# Tuning a minibinder against a Stage 0 sporulation protein A homolog

The target is a bacterial Stage 0 sporulation protein A homolog.

Target sequence: MKKILIVDDEVNNRLLLEEILEDFKERDVEILLAEDGKQALDIIKREMPSLVFLDIMMPTINGYEVCNIVKKELKLQGIYIVLLTAKGREDDKYRGRQVMCDKYITKPFHFNEVLAIAENVLGIKIL

Starting binder: MKSASEIVLERRAAKGESPKYSKEEQIEFFQLYIFMYEEAKKAGEDVSAFEPAYEEYKARYGPR

Predicted starting complex, target first:
Amino acid sequence: MKKILIVDDEVNNRLLLEEILEDFKERDVEILLAEDGKQALDIIKREMPSLVFLDIMMPTINGYEVCNIVKKELKLQGIYIVLLTAKGREDDKYRGRQVMCDKYITKPFHFNEVLAIAENVLGIKIL
Amino acid sequence: MKSASEIVLERRAAKGESPKYSKEEQIEFFQLYIFMYEEAKKAGEDVSAFEPAYEEYKARYGPR
């Protein structure tokens, strides 16, 4: 069973991403939710999701730190990580930043872009 | 063919209109509809077909 993890400290953002991805549940995909970086790391270690949508701006452990731990410390390179950035902060990443995430997308989300990423990573077509 | 925003907003409205949920739950579902409509519009998606429903839900369930 393929698994998607959604990590965002704002409940409405988690619910929006879950709603965009809802139809994957009928295709043998489990959607997992985390509200902070510690929960995210615990779930990643236990569940080994195929795809993670990961908010950068979280208190205590931010999305860059989670991505660094997963990719570099835990060496879980097969997990596809999408970092969620705020509008106007994408340039602060500076191209080639070595957090080893697989993709960045900007809030507010274009719904079709989120859906298309999940379709491509999981090899499942919804639309 | 429906877009992702159309699917999301249609599904969210159907949940809020369902009589099996408590009044408090229905308020929450329509408040989420309002949020999701606004996020889609900010992202540049064409949600104009949903504007009449959005205005009605915002008047009933949105912040004053």

All structures and changes in binding described here are computed, and none has been checked by experiment.

## Step 1

Q: What does K15A/M36A do to the starting binder?

A: Computed binding goes up, and this variant becomes the running best. In helix 1, A15 gives up the lysine's salt bridge with target E19. In helix 2, M36 lies against target L16 and E19, whereas A36 meets F111. A small side chain may seat the helix better, though neither substitution is tested alone.

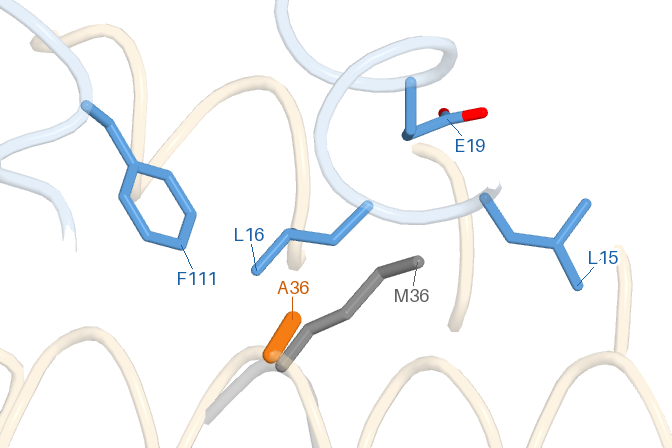
M36A beside target L15, L16, E19 and F111, with the old side chain gray, the new one orange and target residues blue. The close-ups each come from a single predicted structure, whose polar contacts are dashed; the text follows the consensus of the predictions, so the two can differ.

## Step 2

Q: How does R12L/E39N/K42A compare with the running best?

A: Computed binding rises sharply, so all three substitutions carry forward. L12 still touches target E19, without the arginine's salt bridge, and A42 stays against target P108. N39 keeps the contact with target L16, reaches P108 and F109, and hydrogen-bonds to the F109 backbone. Binder L32 also picks up target L16. A closer fit along the target's loop plausibly contributes.

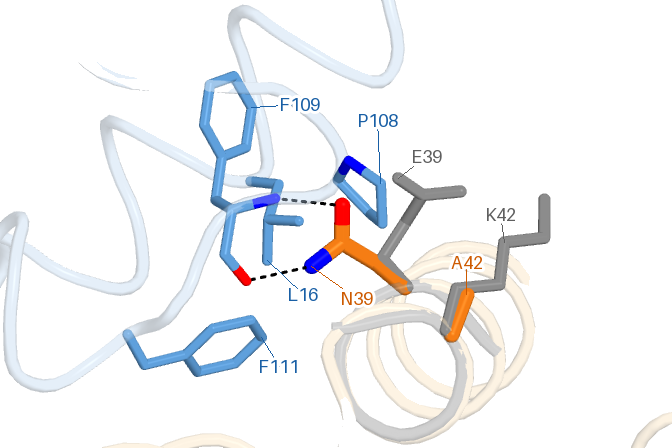
E39N/K42A near target L16, P108, F109 and F111.

## Step 3

Q: What follows from R11K/A15K/P52A?

A: Computed binding goes down steeply, with no reliable placement on the target. In the running best, R11 forms salt bridges with target E19 and D23, hydrogen-bonds to the E19 backbone and rests against E22. Lysine keeps the charge but may be unable to reproduce that network. Binder A15 and P52 make no lasting contact, although changing them could also matter.

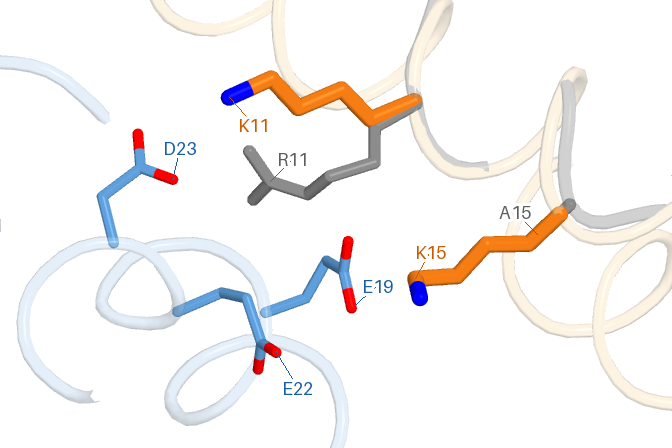
R11K/A15K overlaid on the earlier pose, beside target E19, E22 and D23.

## Step 4

Q: What is the effect of R11P/A36G?

A: There is a large drop in computed binding, and the complex becomes uncertain. Proline removes the arginine that pairs with target E19 and D23, while glycine removes the methyl group touching target F111. Both also tend to destabilize helices, so the fold may suffer too.

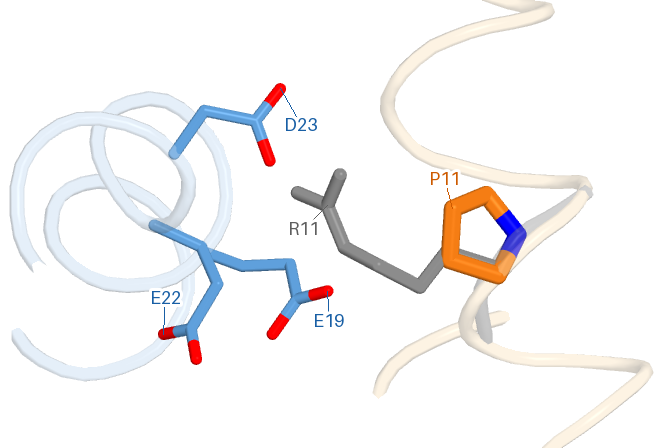
R11P overlaid on the earlier pose, near target E19, E22 and D23.

## Step 5

Q: How does F35N fare?

A: It sends computed binding far down, leaving no convincing pose. The F35 ring extends from helix 2 across target N12, N13 and L16. A small, polar asparagine probably cannot cover that stretch of target helix.

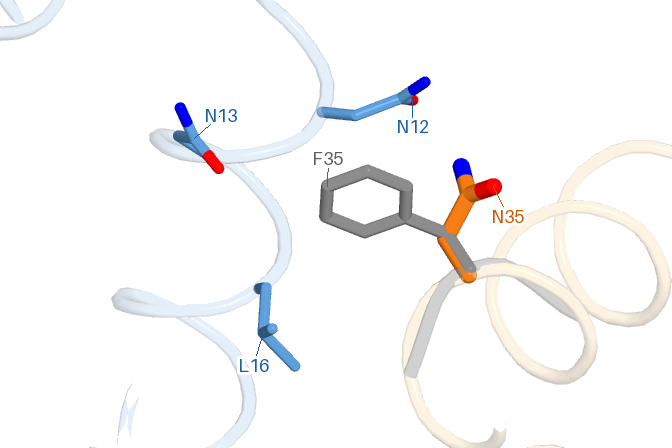
F35N laid onto the earlier pose, with target N12, N13 and L16.

## Step 6

Q: What happens with F30K?

A: Computed binding falls heavily, and the binder has no dependable placement. F30 makes no steady target contact, so the interface does not explain this. A charged lysine here might disturb the binder's own packing.

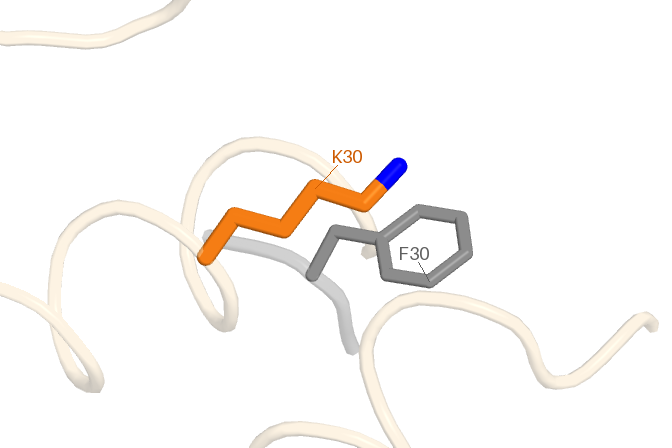
F30K, with no target residue close enough to draw.

## Step 7

Q: Which way does N39E move the prediction?

A: Computed binding goes down. Glutamate retains the contacts with target L16, P108 and F109, including the backbone hydrogen bond, and even adds F111. Contacts alone do not account for the loss, but a negative charge may be costly among these nonpolar side chains.

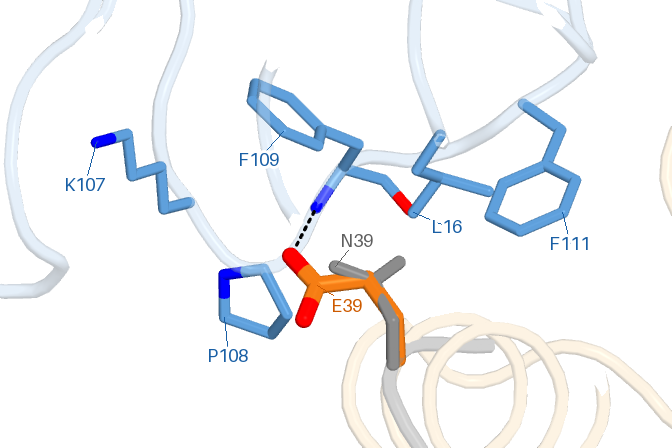
N39E among target L16, K107, P108, F109 and F111.

## Step 8

Q: What comes of A43G/E45P?

A: Computed binding drops a long way. G43 trades alanine's packing against target P108 and H110 for a backbone hydrogen bond to H110. In the binder's following loop, P45 loses the hydrogen bond to the target F111 backbone, and binder L32 leaves target L16. Together, flexible glycine and rigid proline may reshape the end of helix 2.

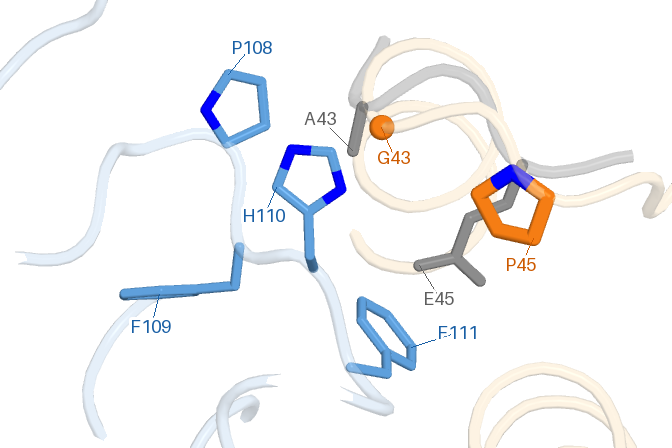
A43G/E45P beside target P108, F109, H110 and F111.

## Step 9

Q: What does S5M change?

A: Computed binding goes up, making this the running best. Both serine and methionine touch target F111 from helix 1, but the longer, nonpolar methionine probably suits the aromatic ring better. Neighboring binder A4 also gains contact with target L115.

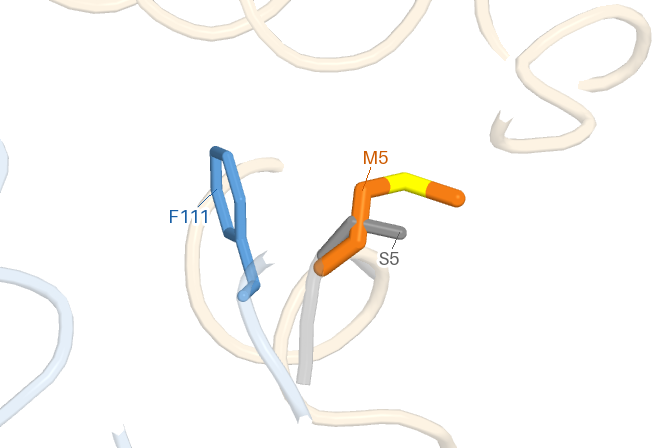
S5M next to target F111.

## Step 10

Q: How does the design respond to L32Y/N39E/E45A?

A: Computed binding goes down sharply, and no trustworthy complex emerges. Tyrosine may crowd the spot where L32 meets target L15 and L16, while alanine trims a side chain lying against target H110 and F111. N39E is already unfavorable alone in step 7, but each substitution's share here is unknown.

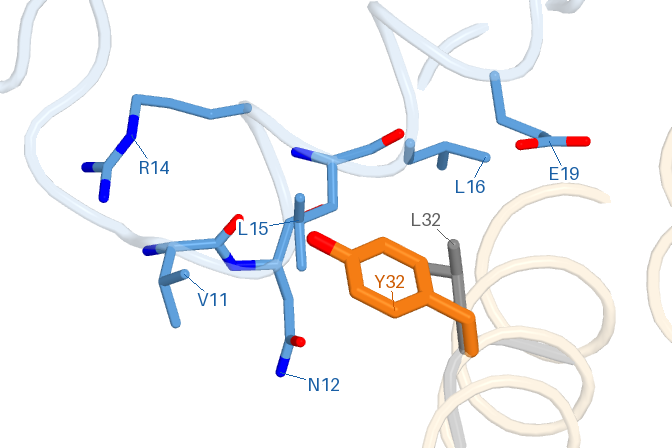
L32Y overlaid on the earlier pose, with target residues including N12, L15, L16 and E19.

## Step 11

Q: Where does I7Y/F35S lead?

A: The result is a steep fall in computed binding, with the pose left uncertain. I7 only grazes target D23 and L127, whereas F35 covers target N12, N13 and L16. Given step 5, losing that ring is the likelier cause, though the tyrosine may contribute.

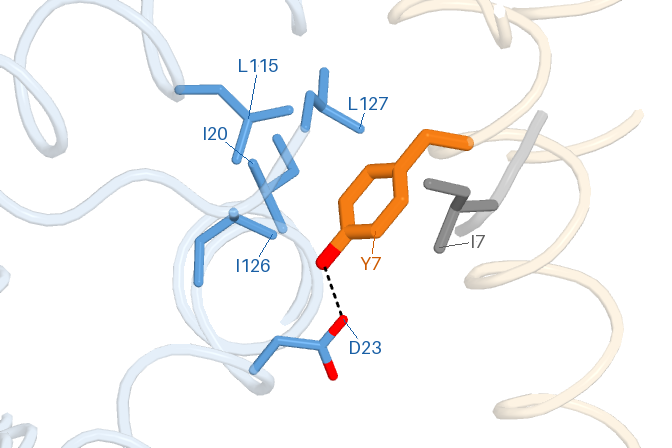
I7Y near target I20, D23, L115, I126 and L127.

## Step 12

Q: What does N39Y do?

A: Computed binding holds about level, and the running best keeps N39. Tyrosine preserves packing with target L16, P108 and F109 and adds F111, but loses the hydrogen bond to the F109 backbone. Binder L32 also loses target L16. Aromatic packing may roughly offset these losses.

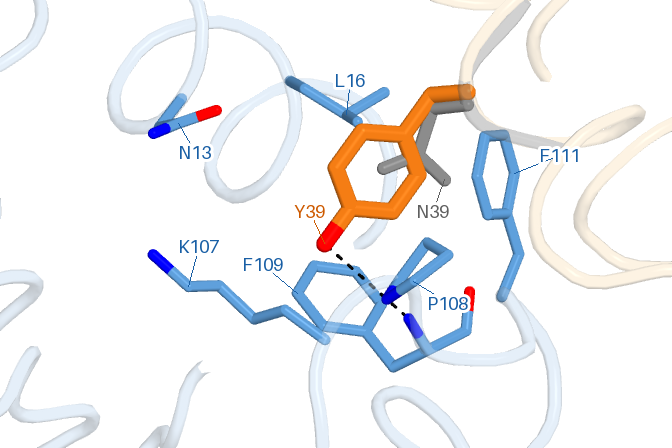
N39Y among target residues including L16, P108, F109 and F111.

## Step 13

Q: How does K2V/N39L/E45L turn out?

A: Computed binding is much lower. Position 2 only brushes target L127 either way. L39 adds contact with target F111 but drops the hydrogen bond to F109. L45 keeps target H110 while losing both packing and hydrogen bonding with F111, and binder A36 shifts from target F111 to L16. Losing both polar links to the target backbone at once may be the problem.

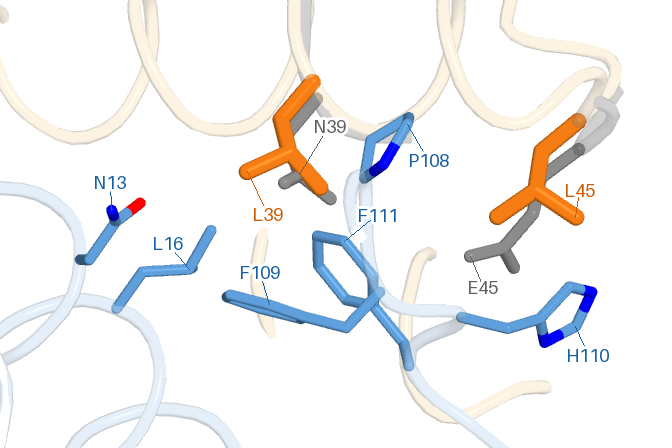
N39L/E45L with target residues including L16, F109, H110 and F111.

## Step 14

Q: What results from M5A/F30H/N39F?

A: Computed binding is essentially unchanged, and the running best stands. A5 still touches target F111, and F39 packs much as tyrosine does, without the hydrogen bond. Binder A43 gains a backbone hydrogen bond to target H110, while binder A4 and L32 lose target L115 and L16, respectively. H30 stays off the interface, and its ring may preserve the fold better than lysine does.

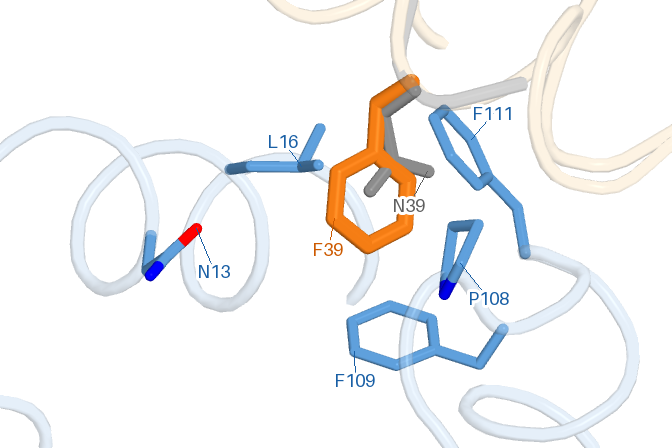
N39F beside target N13, L16, P108, F109 and F111.

## Step 15

Q: What is the outcome of E45N?

A: Computed binding stays about the same, and the substitution is not kept. N45 gives up the glutamate's contacts with target H110 and F111, including the hydrogen bond. Binder A4 loses target L115 and binder A36 loses target F111, while binder A43 picks up target H110. The contacts do not readily explain the tie, which suggests glutamate itself is dispensable here.

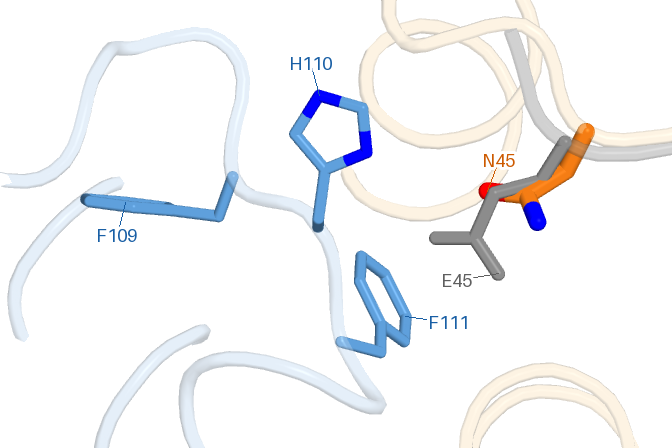
E45N near target F109, H110 and F111.

## Step 16

Q: How does R11E affect the design?

A: Computed binding plunges, and no reliable pose remains. Glutamate replaces the arginine's salt bridges with likely repulsion from target E19, E22 and D23. This single substitution supports a central role for R11.

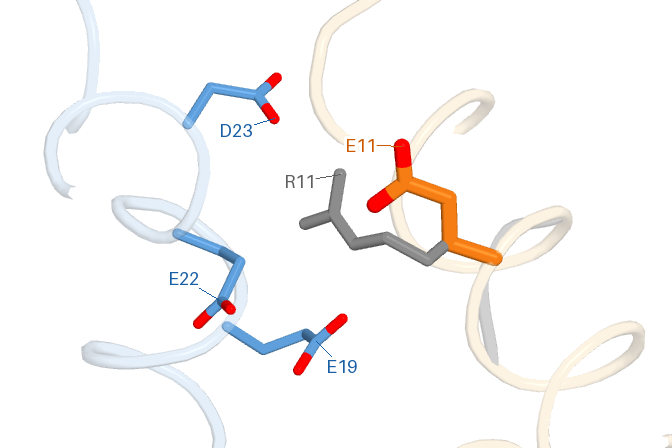
R11E laid onto the earlier pose, facing target E19, E22 and D23.

## The overall best and what the target wants

The best design is the one from step 9. It carries S5M/R12L/K15A/M36A/E39N/K42A, and its computed binding is far above that of the start.

Final binder: MKSAMEIVLERLAAAGESPKYSKEEQIEFFQLYIFAYENAKAAGEDVSAFEPAYEEYKARYGPR

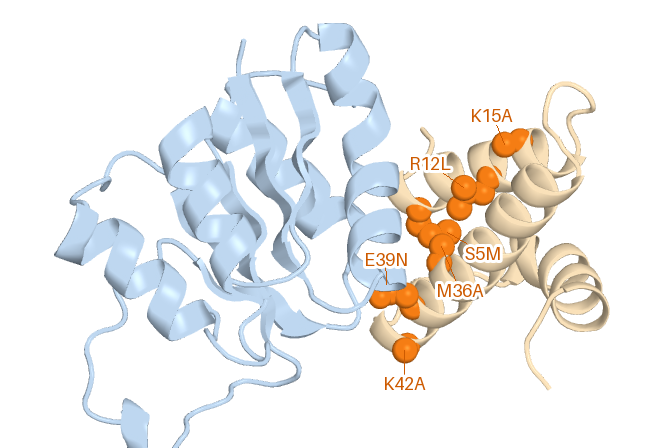
The final complex, with the target pale blue, the binder pale orange and side chains that differ from the start as orange spheres.

The predictions favor two anchors: arginine at binder position 11, facing the target's acidic E19, E22 and D23, and phenylalanine at 35, covering target N12, N13 and L16. Around target F111 they favor nonpolar packing, supplied by binder A4, M5, V8, A36 and A40. Binder L12, A15, A36 and A42 belong to improved combinations, but their individual gains are untested.

Binder position 39 suits an uncharged residue, either asparagine bonding to the target F109 backbone or an aromatic ring packing nearby. Position 45 accepts glutamate or asparagine, while proline, alanine and leucine there appear only in combinations that fare badly.

The predictions argue against reversing the charge at binder position 11, small polar residues at 35, glutamate at 39 and lysine at 30. They also suggest caution with glycine or proline in the interface helices.